Q: The target is dinitrogenase from Arcobacter, possibly a single domain of it.

Target sequence: MIAIPVKSEEENSNLLEEFGKAEYFALINNNKIEILKNEQKDTQEIANWLKDKNVNILISSALKENTFYTLKNNGIKVYCSQENKIKIDEILLKYADGELPILNKLSFLYQKV

Starting minibinder sequence: MSLKELRKEIAELKKMEAPVEAELNYLFDQRDEYEKEGSPAAKEMVKILTKQIKADFKILFSLEEQQKNVHKQIRKKRKEDAKKAAKNN

Predicted complex (target, then binder):
């Protein structure tokens, strides 16, 4: 199951939102999209909530290092969009094509060269 | 080239990234150990490992740049295929 932080509760023309600002998450399962309101207070609560929903993939804009490790420690892989204002259907297409880089330890170690 | 062939190129480029990423993780772990030691000899090893890390990142970025070029071709091919499908309907 894929989760995407989104700007609104609308299924059509919805846009990627910054993970920390997102009031809504789109959950994608077998080409079905469900928009859920985010009522969690911090990153750890969001990660637990997504894990309880059987989310194993997050598609997001750039994340802080501690946010990434919180998600990783809950079994959630993170793929990064290079665009901040992108429609959900377009970002899912880029994910399917392998265009979105996966975040890993090296994504954050480059700054320490 | 077909979409299938272009996606295969992406898969091959990602396969080439795996050993470079593994070496980078190893080099960072080794550099961290020498930085903890802190002796003059260890400081020289830090410099050598840093040079190797930079070289490996250049290889990784080149593979990522190649992937960006293939993705441009994928987007172009998707638009062409969609155009042909629309004309045939």
């Amino acid at each position: 199951m894929i989760a995407i932080p989104v700007k609104s509760e609308e299924e059509n023309s919805n846009l990627l939102e910054e993970f920390g600002k997102a009031e809504y998450f789109a959950l994608i399962n077998n080409n079905k999209i469900e928009i859920l309101k985010n009522e969690q207070k911090d990153t750890q609560e969001i990660a637990n909530w997504l894990k309880d929903k059987n989310v194993n993939i997050l598609i997001s804009s750039a994340l802080k290092e501690n946010t990434f490790y919180t998600l990783k420690n809950n079994g959630i892989k993170v793929y990064c969009s290079q665009e901040n204002k992108i429609k959900i259907d377009e970002i899912l297409l880029k994910y399917a094509d392998g265009e979105l880089p996966i975040l890993n330890k090296l994504s954050f170690l480059y700054q320490k060269v | 080239m077909s979409l299938k062939e272009l996606r295969k190129e992406i898969a091959e480029l990602k396969k080439m990234e795996a050993p470079v990423e593994a070496e980078l993780n190893y080099l960072f772990d080794q550099r961290d150990e020498y930085e903890k030691e802190g002796s003059p000899a260890a400081k020289e090893m830090v410099k050598i490992l840093t040079k190797q890390i930079k070289a490996d990142f250049k290889i990784l970025f080149s593979l990522e740049e190649q992937q960006k070029n293939v993705h441009k071709q994928i987007r172009k091919k998707r638009k062409e295929d969609a155009k042909k499908a629309a004309k045939n309907n």

A: The structures and effects discussed here are computed predictions, not measurements, and real binding may differ.

Q: The first step mutates the binder with R7T, E21T and L24R. What happens?

A: The modelled interaction gets much weaker. In the binder's first helix, R7 forms a salt bridge with target D97, while E21 and L24 rest against target L106. The variant has no reliable placement, perhaps because it removes that charge pair and puts a charge beside a leucine. The starting design remains the baseline.

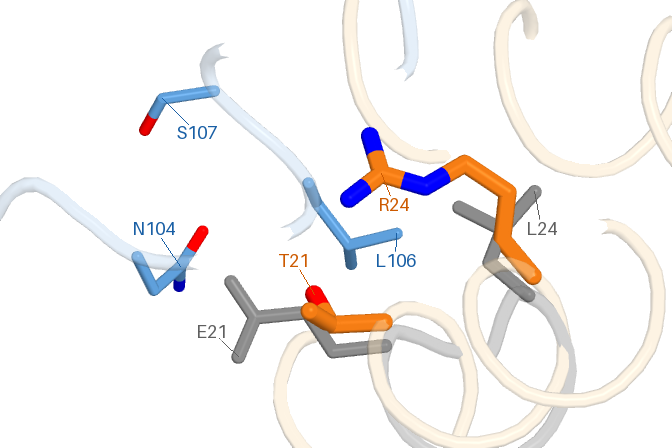
E21T and L24R near target N104, L106 and S107, with old side chains gray, new ones orange and target residues blue. The close-ups each come from a single predicted structure, whose polar contacts are dashed; the text follows the consensus of the predictions, so the two can differ.

Q: What about E21R, R31Q and K68M?

A: The predicted effect is strongly negative. The charge beside target L106 is reversed, and the arginine that hydrogen-bonds to target K112's backbone is replaced. Binder K68, in the second helix, has no stable contact to lose. With the pose uncertain, the cause is unresolved.

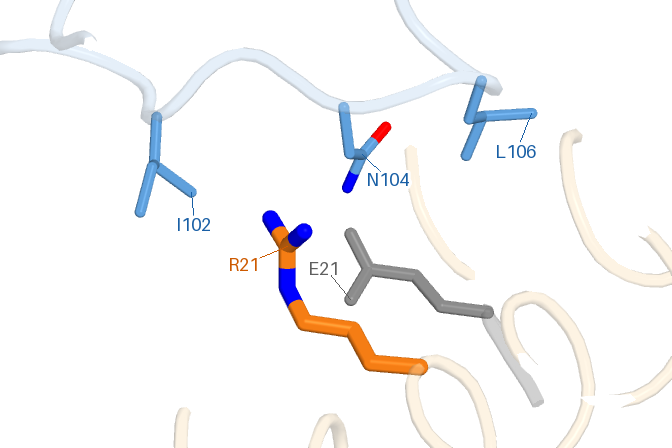
E21R near target I102, N104 and L106.

Q: And K68M with R75L?

A: This pair greatly weakens the modelled interaction, leaving no dependable pose. Binder R75 sits near the like charge of target K94 but also pairs with target E99. Leucine can neither repel nor pair, and losing the salt bridge may matter more.

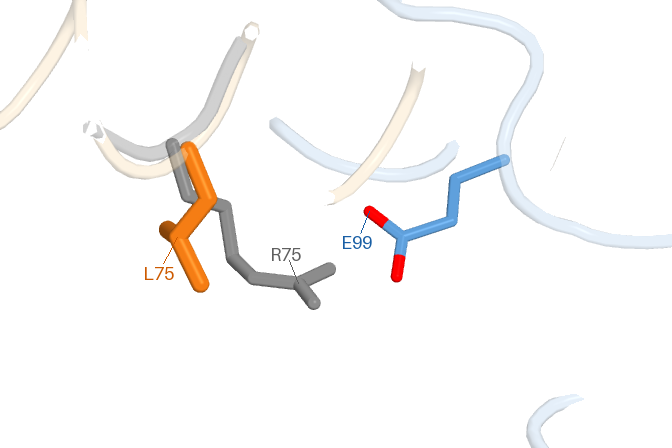
R75L near target E99.

Q: How do L24F and F28Y fare?

A: The predicted effect is sharply negative. Binder L24 and F28 both cover target L106, and F28 also reaches target L109. Larger side chains might crowd this hydrophobic patch, though no clear pose emerges to confirm it.

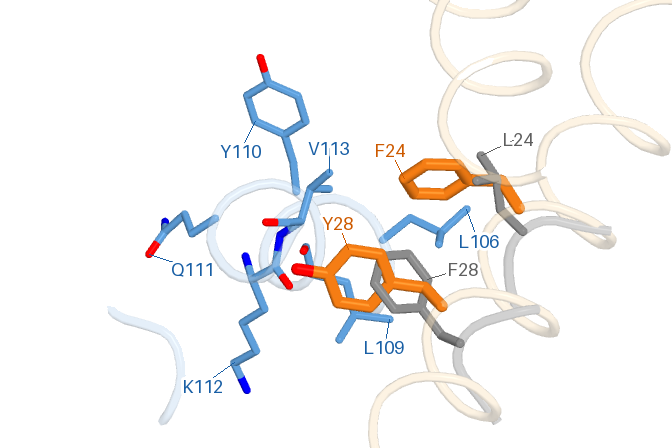
F28Y and L24F near target L106, L109 and Y110.

Q: What follows from I74V and R78G?

A: A much weaker modelled interaction, with no settled placement. Binder I74 only grazes target D97, whereas R78 forms a salt bridge with it and lies against target L93. Glycine can do neither and tends to destabilize helices, which could explain the loss.

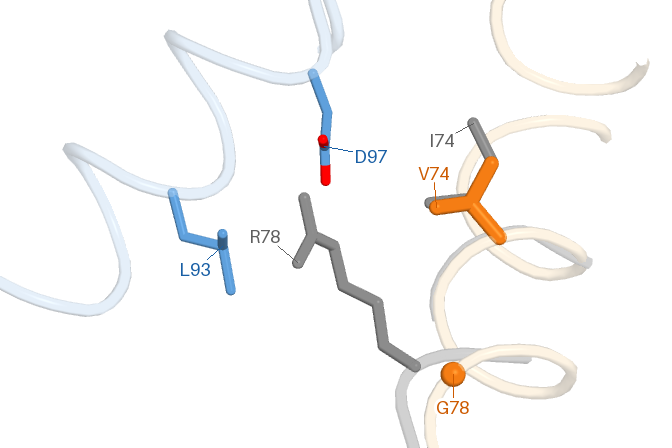
R78G and I74V near target L93 and D97.

Q: What does F57Y do alone?

A: Its predicted effect is strongly negative. Binder F57, in the second helix, nestles against target Y110 and V113. Tyrosine adds only a hydroxyl, yet the pose becomes uncertain, and the contacts do not show why.

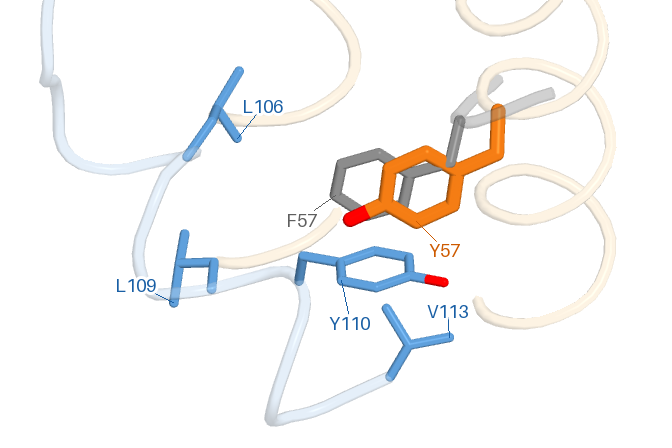
F57Y near target L106, Y110 and V113.

Q: How about L24W, F28M and I74H?

A: The modelled interaction gets far weaker. A bulky ring and a flexible chain replace the residues covering target L106 and L109, and the light touch on target D97 changes too. Without a trustworthy pose, no single mutation can be blamed.

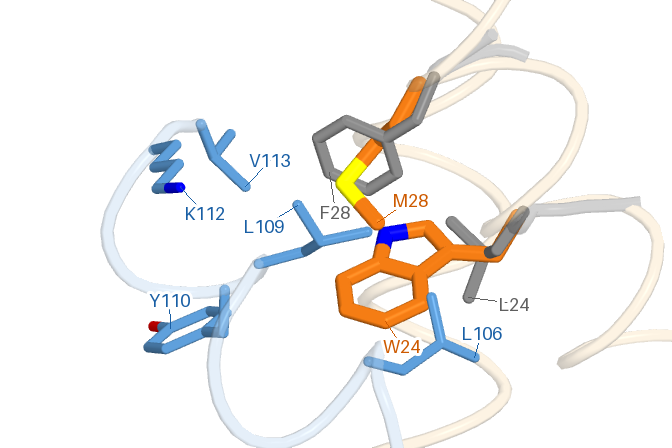
F28M and L24W near target L106, L109 and Y110.

Q: And F57Q?

A: The predicted effect is heavily negative, and the binder finds no convincing position. Polar, flexible glutamine probably cannot replace the broad face that phenylalanine offers target Y110 and V113.

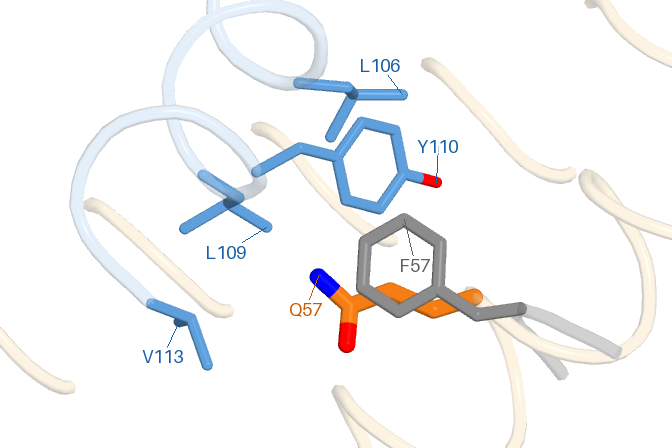
F57Q near target L109, Y110 and V113.

Q: What comes of I10A, F28L and R78Q?

A: They leave the modelled interaction much weaker. Binder I10 merely brushes target D97, but R78Q removes a charge paired with it, and F28L shrinks the side chain over target L106 and L109. Any could contribute to the uncertain pose. The baseline is still the starting design.

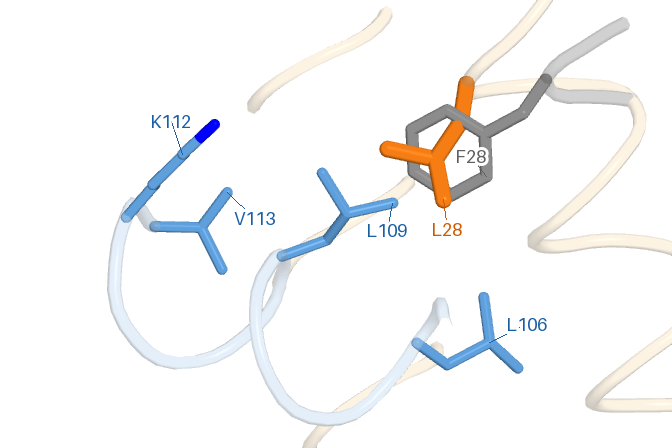
F28L near target L106, L109 and V113.

Q: What does H71F do?

A: The predicted effect is positive. Histidine, in the binder's second helix, touches only target E99, while phenylalanine lies across target D97, G98 and E99. Glycine leaves the backbone exposed, which plausibly suits a flat, nonpolar ring despite the acidic neighbours. H71F enters the baseline.

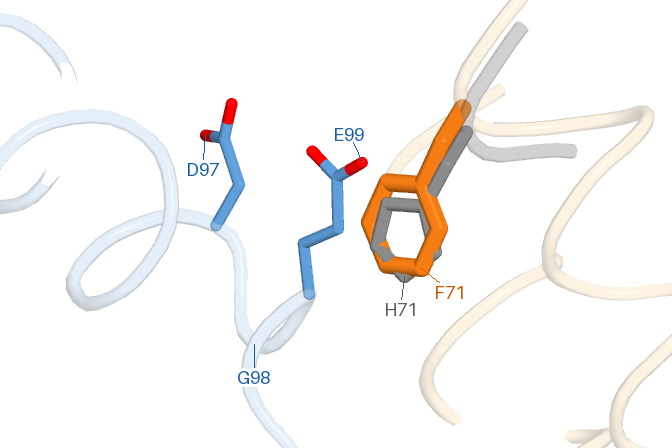
H71F near target D97, G98 and E99.

Q: How does F57Y fare on this baseline?

A: The modelled interaction again gets far weaker. The contact of binder F57 with target Y110 and V113 gives way to an unresolved pose, so F71 does not make this swap tolerable.

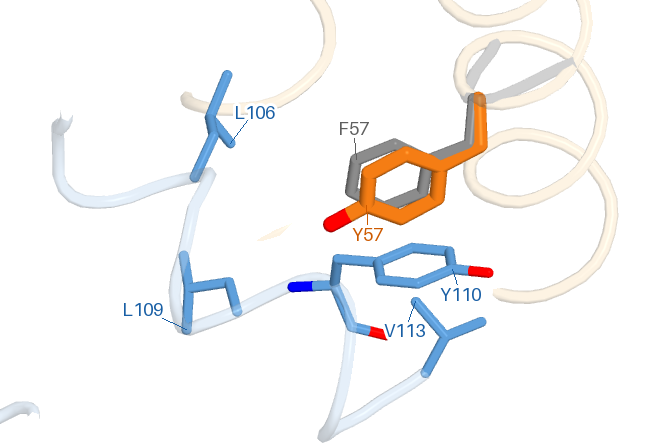
F57Y near target L106, Y110 and V113.

Q: What about E21Y with F71T?

A: The predicted effect is strongly negative, with no reliable placement. Threonine is probably too short to span target D97 through E99 as the ring does, though the bulkier tyrosine beside target L106 may also contribute.

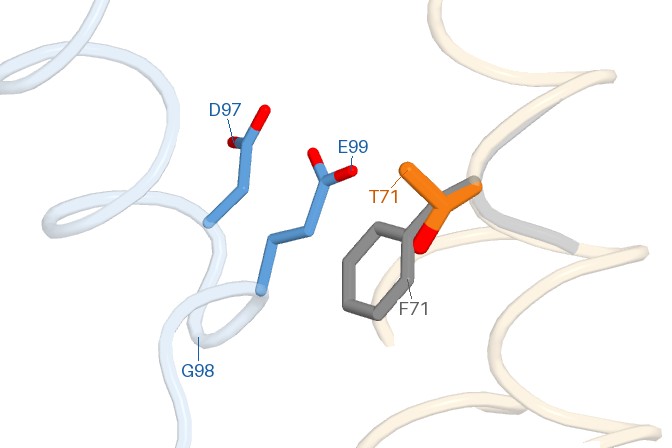
F71T near target D97, G98 and E99.

Q: And F28Y, D29N and F71Y together?

A: The modelled interaction gets weaker. Binder Y28 stays against target L106 and L109 and hydrogen-bonds to the latter's backbone, while Y71 hydrogen-bonds to the backbone of target D97, G98 and E99. However, neutral N29 gives up the salt bridge to target K105, and binder R31 loses its bond to target K112. The added hydrogen bonds apparently do not repay these losses.

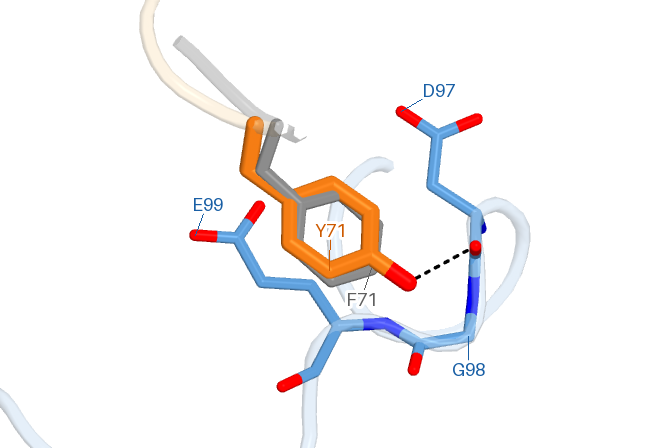
F71Y near target D97, G98 and E99.

Q: What happens with E21D and F57Y?

A: There is a large negative predicted effect and no clear pose. Aspartate keeps the charge but has less reach toward target L106. Since F57Y alone does similar damage, this says little about E21D.

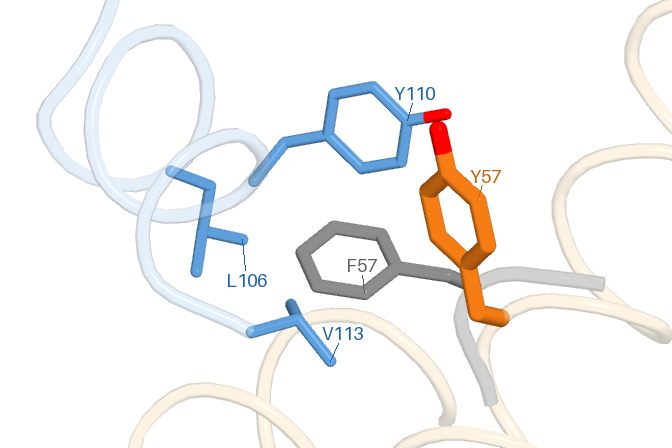
F57Y near target L106, Y110 and V113.

Q: And E21V with F71T?

A: The modelled interaction weakens greatly, and the placement is doubtful. Valine alters the contact with target L106, and threonine removes the ring over target G98. Both branch close to the backbone, which helices tend to disfavor, but their effects cannot be separated.

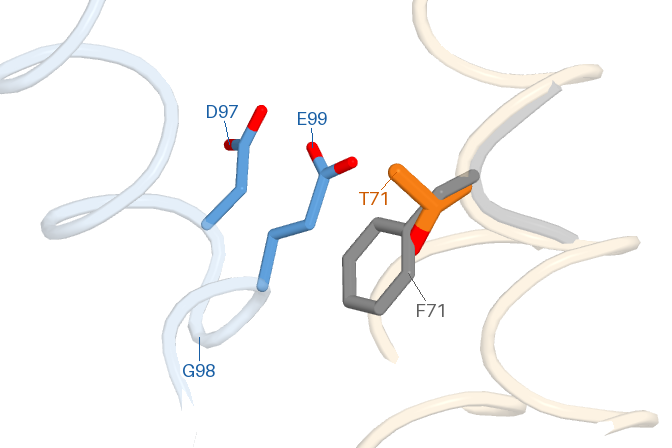
F71T near target D97, G98 and E99.

Q: What does F71L do alone?

A: Its predicted effect is strongly negative. Leucine retains contact with target E99 but misses target D97 and G98, even as binder R75 is relieved of its closeness to target K94. Hydrophobicity alone seems insufficient here, and the ring's shape and reach probably matter.

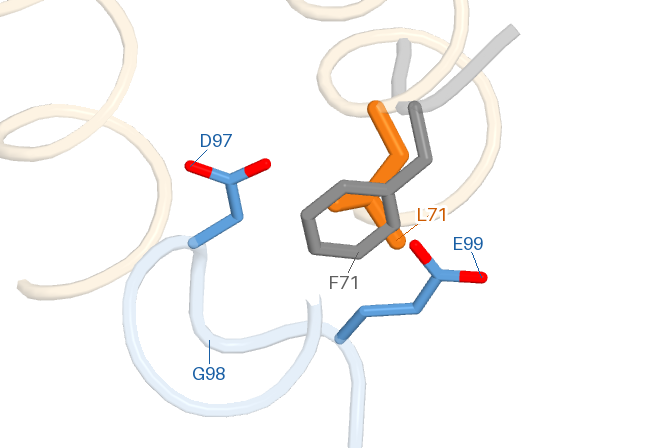
F71L near target D97, G98 and E99.

Q: How about I53V, F57W and F71R?

A: These make the modelled interaction far weaker. Binder residues 53 and 57, both against target V113, shrink and grow respectively. Arginine might seem suited to target D97 and E99, but no credible pose shows such pairing. The baseline still carries only H71F.

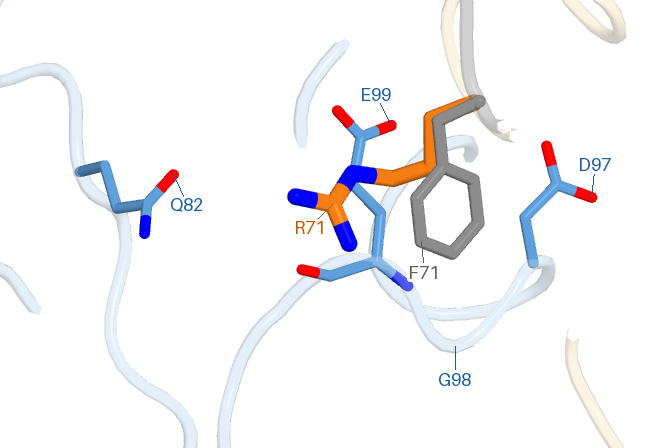
F71R near target D97, G98 and E99.

Q: What about N25Y with F57Y?

A: The modelled interaction gets stronger. Binder N25 touches target L106, and Y25 extends that contact to target K105. Binder Y57 keeps the ring against target Y110 and V113 and adds hydrogen bonds to the backbone of target L106 and Y110. Binder F28 now reaches target V113, although binder D29 loses its salt bridge.

Since F57Y alone is harmful on the same baseline, Y25 may stabilize a pose in which the Y57 hydroxyl finds partners. N25Y is untested alone. Both mutations join the baseline.

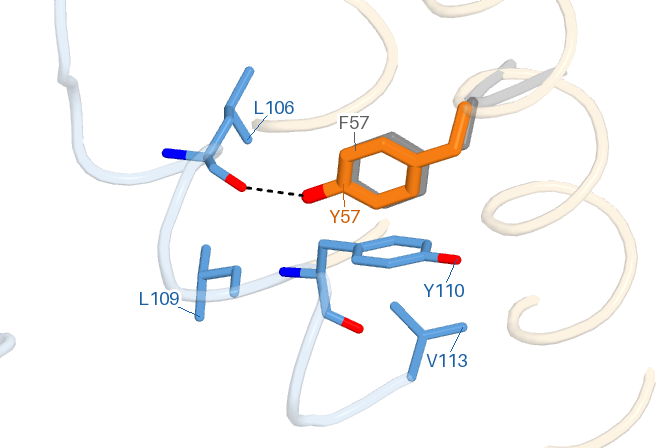
F57Y near target L106, L109, Y110 and V113.

Q: And F28D, K54R and Q66R?

A: The predicted effect is positive. Binder D28 gives up phenylalanine's contacts with target L106 and V113, keeps target L109 and forms a salt bridge with target K105, as binder D29 does once more. Binder R54 stays against target V113 and adds a hydrogen bond to its backbone, while R66 makes no lasting contact. Binder Y57 trades target V113 for L109, and R78 gains contact with target L93.

The paired charges may outweigh the lost ring, but no mutation is isolated. All three are kept.

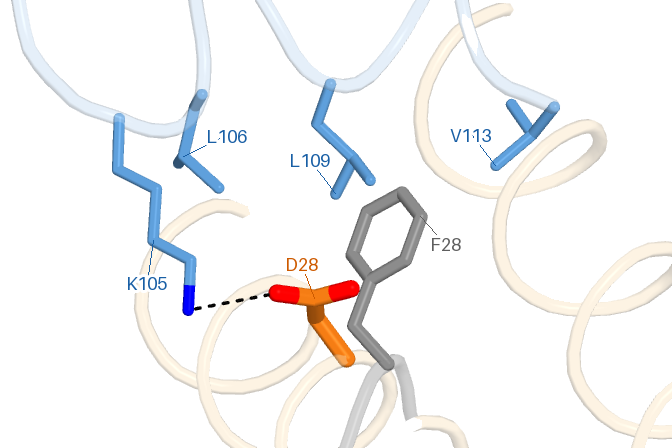
F28D near target K105, L106, L109 and V113.

Q: Which design is best overall?

A: The one carrying N25Y, F28D, K54R, F57Y, Q66R and H71F. Its modelled interaction is far stronger than the starting design's, and its interface is confidently predicted.

Final sequence: MSLKELRKEIAELKKMEAPVEAELYYLDDQRDEYEKEGSPAAKEMVKILTKQIRADYKILFSLEERQKNVFKQIRKKRKEDAKKAAKNN

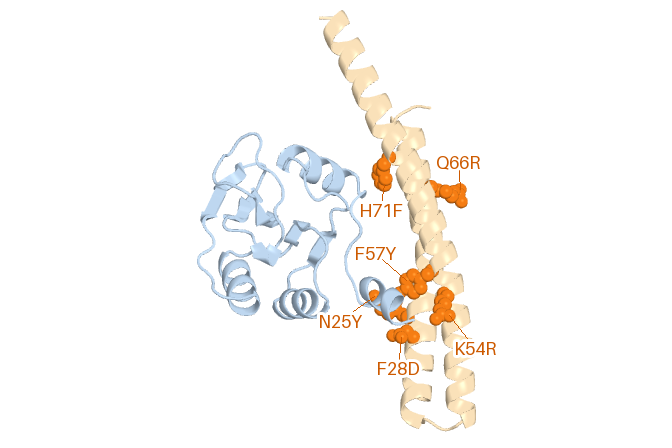
The final complex, with the target pale blue, the binder pale orange and side chains that differ from the start as orange spheres.

Q: What does this target want from a binder?

A: The predictions favor covering two regions. At target D97 through E99, they prefer phenylalanine at binder position 71, with K14 hydrogen-bonding to target G98's backbone and R75 and R78 pairing with target E99 and D97.

Along target K105 through V113, they favor nonpolar surface from binder L24, Y25, I53, Y57 and F61, plus the stem of E21. Polar groups fit where they have partners: binder D28 and D29 at target K105, and R54 and Y57 at the target's backbone.

They argue against non-aromatic residues at binder position 71, glutamine at 57, and tyrosine at 57 without Y25. Changing binder E21, L24, R75 or R78 also warrants caution, though that evidence comes only from combined mutations.